# Mutating a nanobody against a Shimia DUF5333 protein

A phenylalanine near the end of a helix, with a tyrosine beside it and a loop just beyond, marks this site on a DUF5333 family protein from unclassified Shimia. The binder was a nanobody of 120 residues. All structures and binding outcomes here came from a model, and none was measured.

Target sequence, possibly a single domain: MKLRFVFAVGLGVVSIGSPALAQSKYDVFVGQYMAAAHVVTNCDEFTVSSAQEAGTIAKTQEGLRRQKVLKSLFYGKTAWLNAQGDSTLSERGVDPKNTKKICRFGRAVVGTDDAIGRFLGKK

Starting nanobody: QVQLQESGGGLVQPGGSLRLSCAASGSVFRIFTMGWYRQTPGNQRELVATIDNDGRTNYADSLKGRFTISRENAENTVYLQMNSLKPEDTAIYYCKYGFLDPGGTFKAYWGQGTQVTVSS

Predicted complex (target, then binder):
């Protein structure tokens, strides 16, 4: 019974075929918000919208279910949430471990309609 | 309000080791990340290491392998083990907690800092 598990796992099956497509709009939004939260926790000069305000933005600007977003932000796994924020910054060319680049990015997008910047304010 | 207290800094010779501690008190809704930053005069604070509440770690690339961040689940305490210390590691070391407050806002709270000096 030497199953290769190739079918189930080797195909990266669950990983390549289906689940990623089903989650992309919410994961993208949560990642954008968590990127803004990461900016605030690494740069003293910014504030970030509350999770409640982010839920309103998700509904009004993206047509997403507010409560699904809030459930992720309040009760989602912290490692997953932080990873979404890190990935979102990396996709923008911002090293999430580089404080100087993070703060520079924050200054460039605060007060704009940027997908991350819309959550940021100046102190 | 959250209060953070660092300890464990001091004077050490090159090649030596130190263990920093940071204990948090006060109430928050949930902690997302805990970390250590350092600062030299005239420069911005720079990342040393972070640990998520679920145990995921991140290190500044230049410090990987010499420093280890860890936490105590029961005490809201984060540690930084610093080995093979070099004069370039001389700085004020700050702990930081990133958290979601009860009102649903992400914030960071910073400790007061502990001096680490690596010198002959």
């Amino acid at each position: 019974m030497k199953l290769r598990f190739v079918f189930a796992v080797g195909l990266g099956v669950v990983s390549i075929g289906s689940p990623a497509l089903a989650q992309s709009k919410y994961d993208v939004f949560v990642g954008q918000y968590m990127a803004a939260a990461h900016v605030v926790t690494n740069c003293d000069e910014f504030t970030v919208s509350s999770a409640q305000e982010a839920g309103t933005i998700a509904k009004t600007q993206e047509g997403l279910r507010r409560q699904k977003v809030l459930k992720s932000l309040f009760y989602g796994k912290t490692a997953w949430l932080n990873a979404q924020g890190d990935s979102t910054l990396s996709e923008r060319g911002v090293d999430p471990k580089n404080t100087k680049k993070i703060c520079r990015f924050g200054r460039a997008v605060v007060g704009t309609d940027d997908a991350i910047g819309r959550f940021l304010g100046k102190k | 309000q959250v209060q953070l207290q660092e300890s464990g800094g001091g004077l050490v010779q090159p090649g030596g080791s130190l263990r920093l501690s940071c204990a948090a008190s006060g109430s928050v809704f949930r902690i997302f990340t805990m970390g250590w930053y350092r600062q030299t005069p005239g420069n911005q604070r720079e990342l040393v290491a972070t640990i998520d509440n679920d145990g995921r770690t991140n290190y500044a690339d230049s410090l990987k392998g010499r420093f280890t961040i860890s936490r105590e689940n029961a005490e809201n305490t984060v540690y930084l083990q610093m080995n093979s210390l070099k004069p370039e590691d001389t700085a004020i070391y700050y702990c930081k907690y990133g958290f979601l407050d009860p009102g649903g806002t992400f914030k960071a709270y910073w400790g007061q800092g502990t001096q680490v000096t690596v010198s002959s």

Numbering is sequential along each chain, without an antibody scheme. At the start, CDR1 met that phenylalanine, target F74, while CDR2 lay along the target's helix from T78 to D86. CDR3 reached target A37, T41 and A51, and the framework touched target N42, D44 and K97. Every mutation was in the nanobody and was made on the current lead, initially the starting design.

## R30F + G104K

With R30F + G104K, predicted affinity fell sharply. In CDR1, R30 had hydrogen-bonded to the backbone of target F74 and G76 and rested against F74 and Y75. In CDR3, G104 had made a backbone hydrogen bond with target A51. The variant could not be placed reliably. Phenylalanine cannot donate arginine's hydrogen bonds, a possible cause, although the lysine may also have contributed.

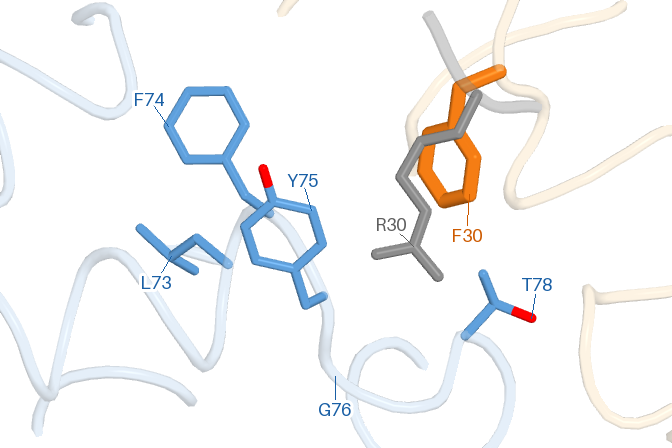
R30F laid onto the earlier pose near target F74, Y75 and G76, with the old side chain gray, the new one orange and target residues blue. Dashes in these pictures mark polar contacts in a single prediction; the discussion ignores those that don't recur across predictions.

## F29I + I31T

The CDR1 pair F29I + I31T scored far below the current lead. I29 still contacted target F74, and T31 only grazed target T78, as I31 had. Elsewhere, R30 left target Y75 and D54 lost hydrogen bonds to T78. The smaller side chains may have unsettled the loops, but the local contacts explain little.

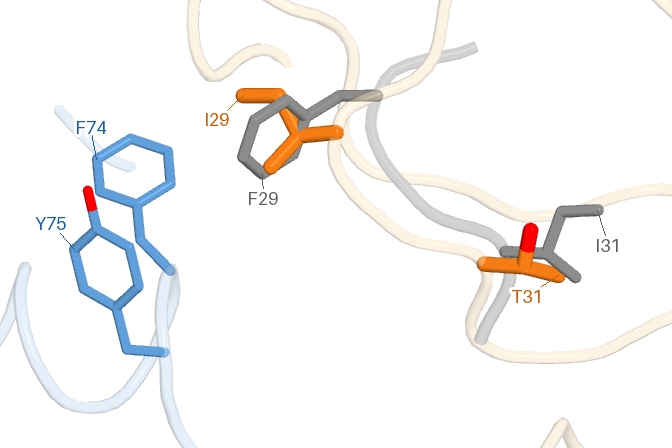
F29I + I31T with target F74 and Y75.

## K96N + F106S

K96N + F106S made the nanobody much less likely to bind, by the model. Both lay in CDR3: K96 had touched target T41 and hydrogen-bonded to its backbone, while F106 had covered target Y33, M34 and A37. No dependable pose emerged. Small polar residues would probably leave this largely nonpolar surface poorly covered.

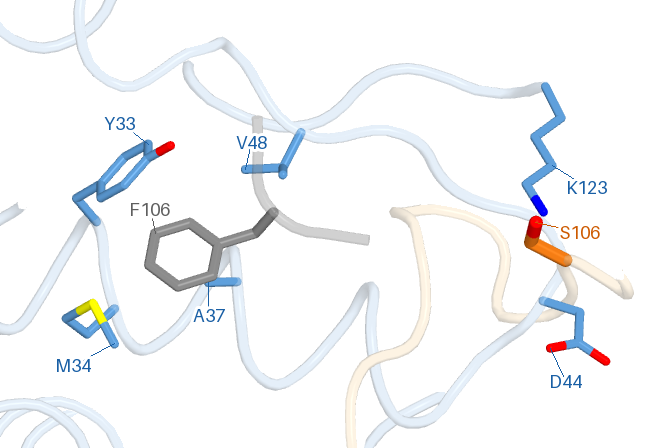
F106S laid onto the earlier pose near target Y33, M34 and A37.

## K107S

K107S left predicted affinity about level. This CDR3 lysine had only brushed target T41, and serine made no lasting contact. Small gains and losses elsewhere seemed to cancel, suggesting that the lysine contributed little. The starting design remained the current lead.

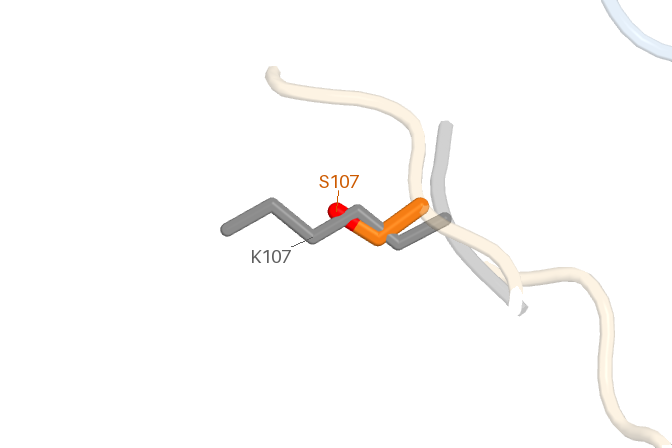
K107S, with no target residue close enough to draw.

## R56Y + G103R

R56Y + G103R underperformed in silico. R56, in CDR2, had formed a salt bridge with target D86 and leaned on A83. Tyrosine gave up both and lay against target A79. In CDR3, where G103 had lacked a steady contact, arginine just reached target Q52. The missing charge pair was a plausible cost.

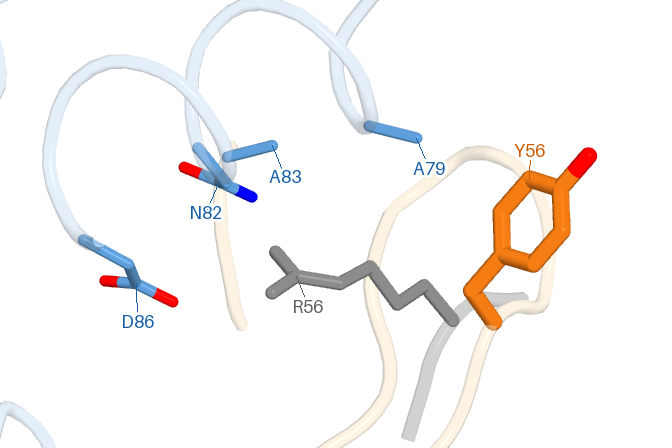
R56Y with target A79, N82, A83 and D86.

## F32N + L100F

The predicted effect of F32N + L100F was strongly negative. F32, in CDR1, had nestled among target M34, T78 and L81, its backbone hydrogen-bonded to N82. L100, in CDR3, had touched target F74. The variant's placement was uncertain. Asparagine would poorly replace a ring in such greasy surroundings, and the larger residue at 100 may have added crowding.

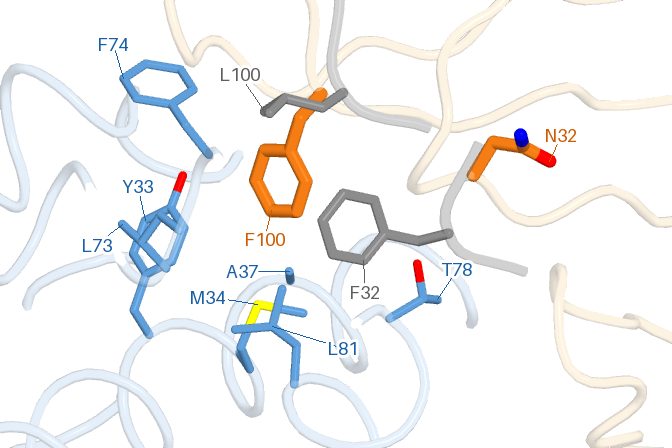
F32N + L100F with target M34, F74, T78 and L81.

## D54Y

On its own, D54Y lowered predicted affinity steeply. The CDR2 aspartate had hydrogen-bonded to target T78 and to the backbone of T78 and A79. With tyrosine, the model found no convincing pose. A short carboxylate suits exposed backbone at the start of a helix, and a bulky ring probably could not fit the same way.

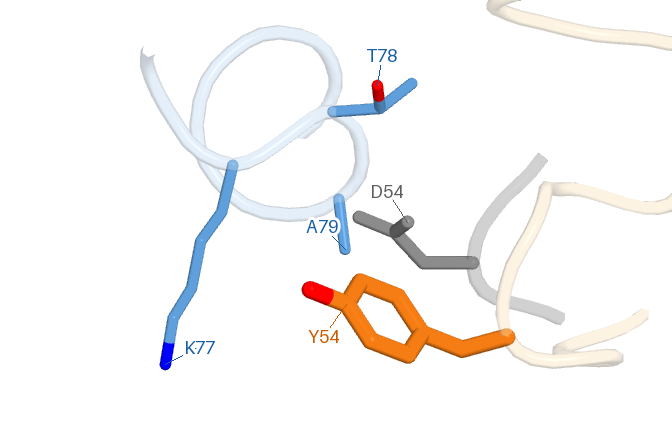
D54Y with target K77, T78 and A79.

## R56F + G103I

R56F + G103I scored below the current lead. Like tyrosine before it, F56 settled against target A79 and lost A83 and the D86 salt bridge. I103 merely skimmed target Q52, and D54 lost hydrogen bonds to target T78. The repeat pointed toward the arginine's charge, though position 103 had changed both times.

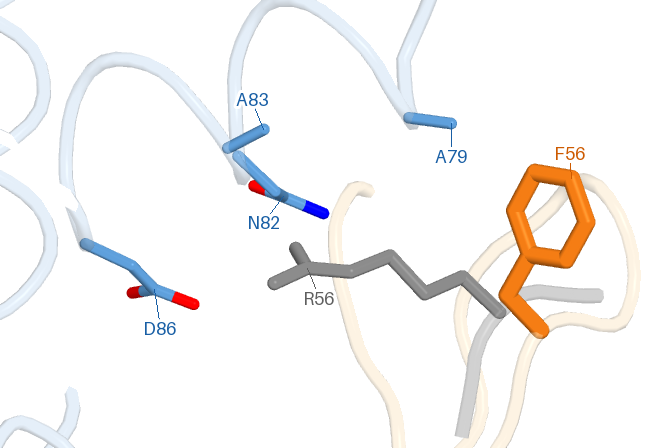
R56F with target A79, N82, A83 and D86.

## D52Q + G98A

Predicted affinity rose with D52Q + G98A. In CDR2, glutamine kept the aspartate's contact and hydrogen bond with target N82. In CDR3, alanine reached target T41, which glycine had not steadily touched. F32 also gained contact with N82, while D54 lost hydrogen bonds to target T78. The added methyl may have filled a gap or steadied the loop, but neither mutation was tested alone. Both were carried forward in the new current lead.

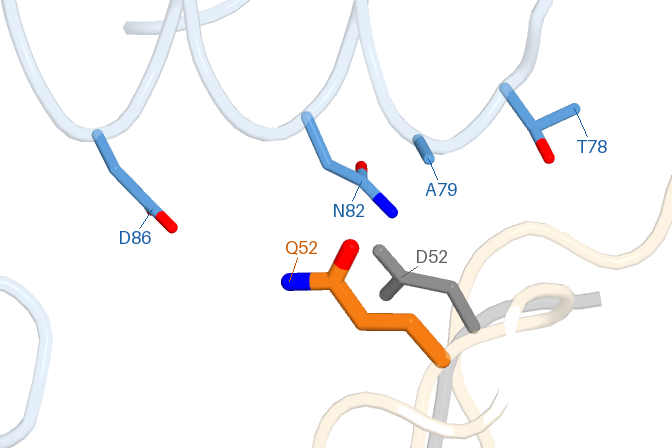
D52Q with target T78, A79, N82 and D86.

## R30N + A98T

R30N + A98T underperformed by a wide margin in silico. In the current lead, R30 hydrogen-bonded to the backbone of target L73, F74 and G76, and A98 sat against target T41. The variant had no trustworthy pose. Asparagine was probably too short to span those backbone groups, and branched threonine may have crowded T41.

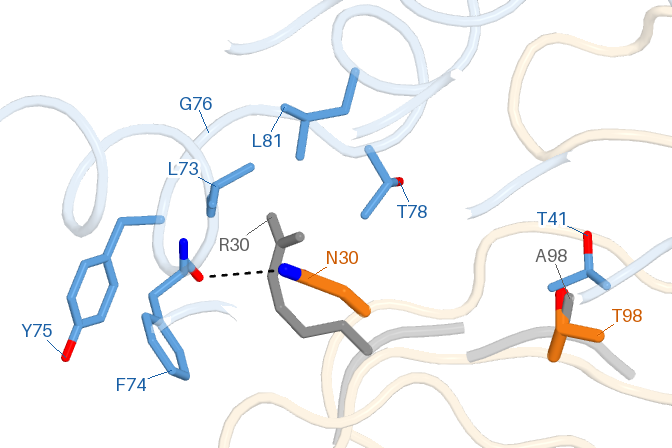
R30N + A98T with target T41, L73, F74 and G76.

## R30W + K96H

The model judged R30W + K96H far less likely to bind. It could not position this variant with confidence, so the fate of R30's backbone partners and of K96's hydrogen bond to target T41 was unclear. Rigid tryptophan would struggle to copy arginine's spread of donors, although histidine's share of the loss was unknown.

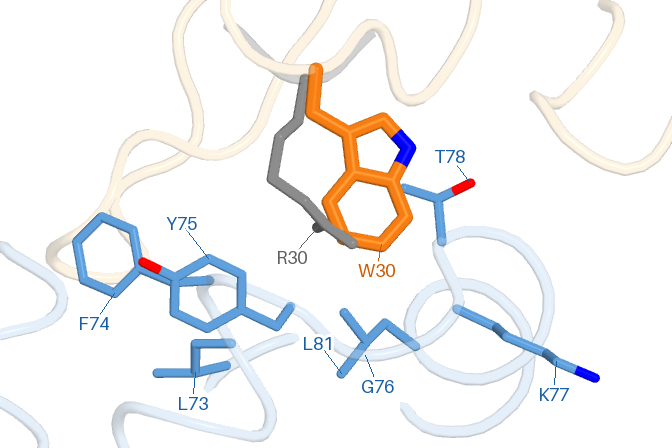
R30W laid onto the earlier pose near target L73, F74, Y75 and G76.

## F32L + F99P

F32L + F99P sent predicted affinity far down. F32 had been contacting target M34, T78, L81 and N82, whereas F99, in CDR3, had no regular partner. No reliable complex was obtained. Leucine may have underfilled the ring's space, or proline may have distorted CDR3, since a residue can shape a loop without touching the target.

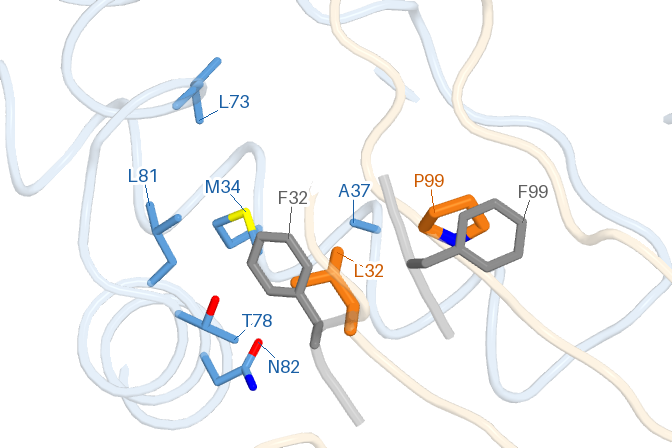
F32L + F99P with target M34, T78, L81 and N82.

## K96L

The single mutation K96L outperformed the current lead in silico. Leucine traded lysine's hydrogen bond to the backbone of target T41 for nonpolar contact with that residue. Framework Y37 gained contact with target N42, and F106 shifted from target Y33 and M34 toward V48. Leucine probably suited the threonine's methyl group and avoided burying a charge. The more polar asparagine and histidine had appeared only alongside other mutations. K96L joined the current lead.

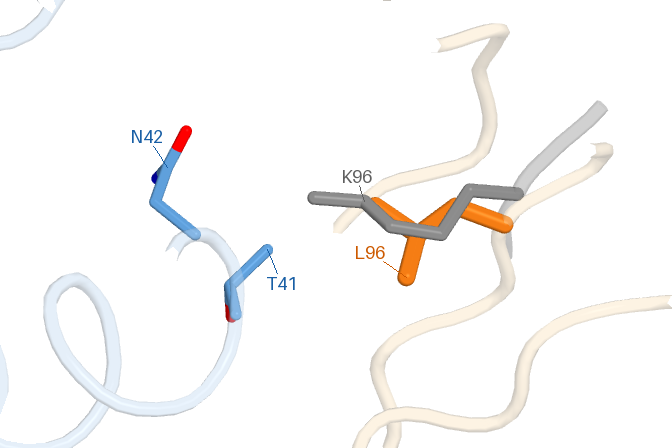
K96L with target T41 and N42.

## Q52D + G104F

Q52D + G104F had a positive predicted effect. The restored aspartate kept glutamine's contacts with target A79 and N82. F104 preserved the backbone bond to target A51 and added contact with target Q52 and F74. Binder T33 and N53 gained hydrogen bonds to target N82 and T78, respectively, while A98 left target T41. The ring's added coverage was a plausible source of the gain, though it was not isolated. Both mutations entered the current lead.

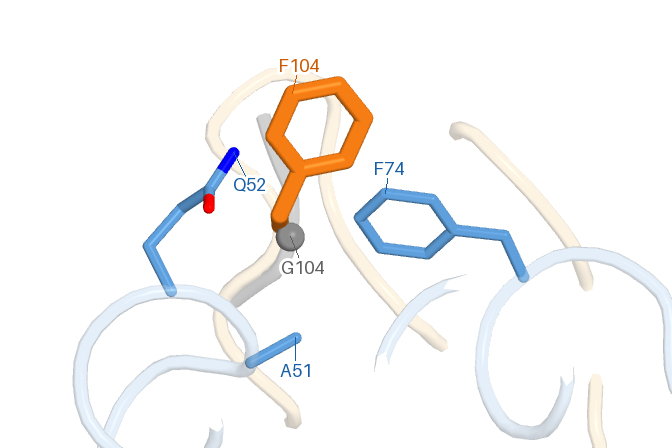
G104F with target A51, Q52 and F74.

## R30G + F104G

R30G + F104G scored far below the current lead. G30 made none of arginine's contacts with target L73 through G76. G104 kept the bond to target A51 but lost the ring's contacts, and F29 also parted from target F74. Because earlier leads had tolerated glycine at 104, losing R30 probably accounted for much of the drop.

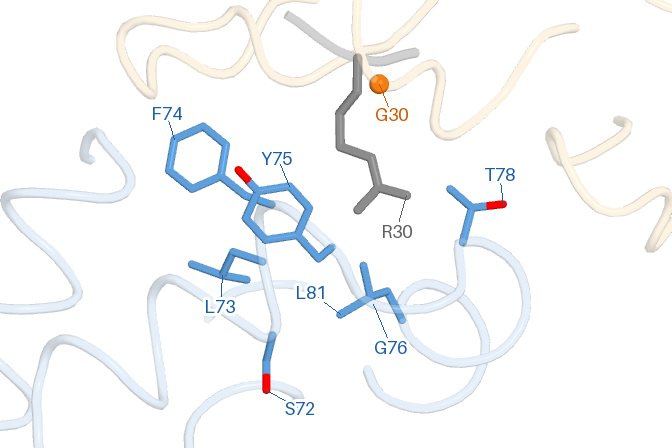
R30G with target L73, F74, Y75 and G76.

## R56W + F104E

Predicted affinity declined with R56W + F104E. Tryptophan retained contact with target A79 but lost A83 and the D86 salt bridge. E104 kept the bond to target A51, still touched F74 and hydrogen-bonded to target Q52. The missing salt bridge again fitted the result, although a charge beside F74 may also have been costly.

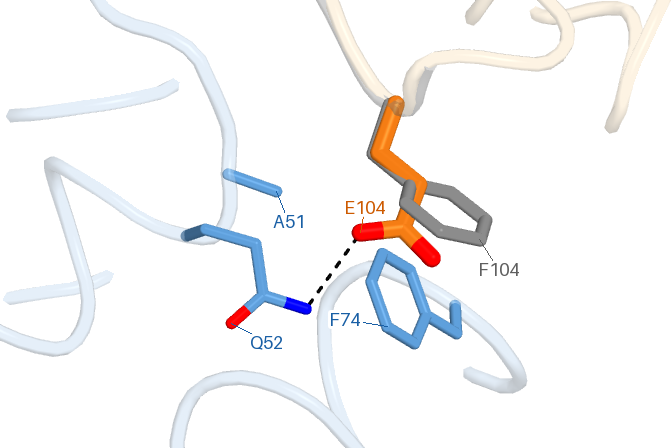
F104E with target A51, Q52 and F74.

## F32V + T105Y

F32V + T105Y was much less likely to bind, by the model. F32 had occupied the patch of target M34, T78 and L81, and T105, in CDR3, had rested on target S50. The new pose was unreliable. Valine, like asparagine and leucine, may have been too small at 32, and tyrosine may have been too large beside S50.

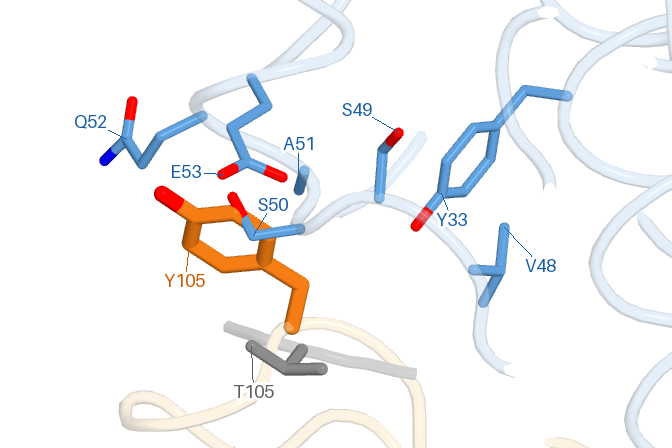
T105Y laid onto the earlier pose near target S49, S50 and A51.

## F106K

F106K alone had a large negative predicted effect. The CDR3 ring had lain against target A37 and V48, and with lysine the model settled on no credible arrangement. A charge probably suited this nonpolar surface poorly, consistent with the earlier loss in the design carrying polar serine here.

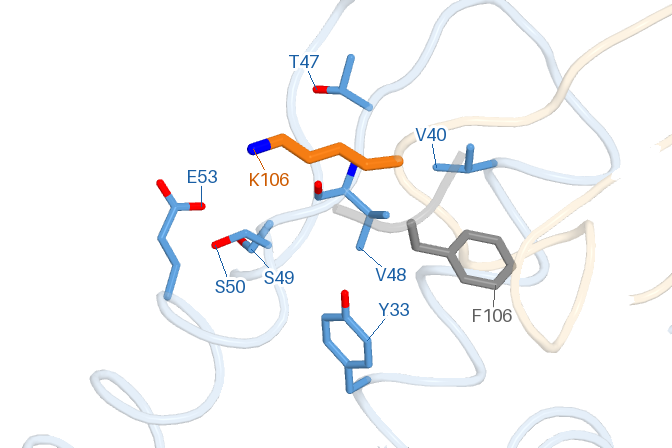
F106K laid onto the earlier pose near target Y33, V40 and V48.

## The resulting nanobody

The best design was the lead produced by Q52D + G104F. With position 52 back to aspartate, it differed from the start by K96L + G98A + G104F, all in CDR3. It scored far above the starting nanobody, and its predicted interface was confident.

Final sequence: QVQLQESGGGLVQPGGSLRLSCAASGSVFRIFTMGWYRQTPGNQRELVATIDNDGRTNYADSLKGRFTISRENAENTVYLQMNSLKPEDTAIYYCLYAFLDPGFTFKAYWGQGTQVTVSS

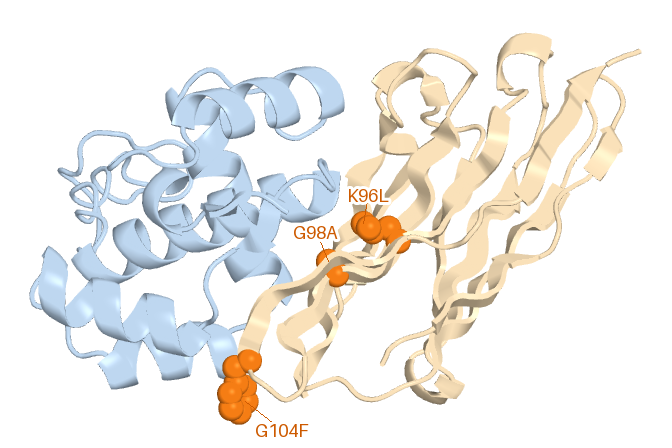
The final complex, with the target pale blue, the binder pale orange and side chains that differ from the start as orange spheres.

## What this target wants

The predictions favored nonpolar coverage from CDR3: leucine at binder position 96 against target T41, and phenylalanine at 106 against target A37 and V48. Single mutations supported both. Alanine at 98 and phenylalanine at 104 arrived in favorable pairs, so their individual contributions remained uncertain. Target F74 was surrounded by binder F29, R30, L100 and F104.

Along the target's helix from T78 to D86, the model favored a short aspartate at binder position 54 and accepted aspartate or glutamine at 52, facing N82. Paired mutations also suggested keeping arginine at 30 for the target's backbone around F74, phenylalanine at 32 for target M34 and L81, and arginine at 56 for target D86. Position 107 tolerated serine.

The predictions argued against a bulky ring at 54 and a charged or small polar residue at 106. With less certainty, they disfavored replacing R30, shrinking F32 or exchanging R56 for an aromatic residue.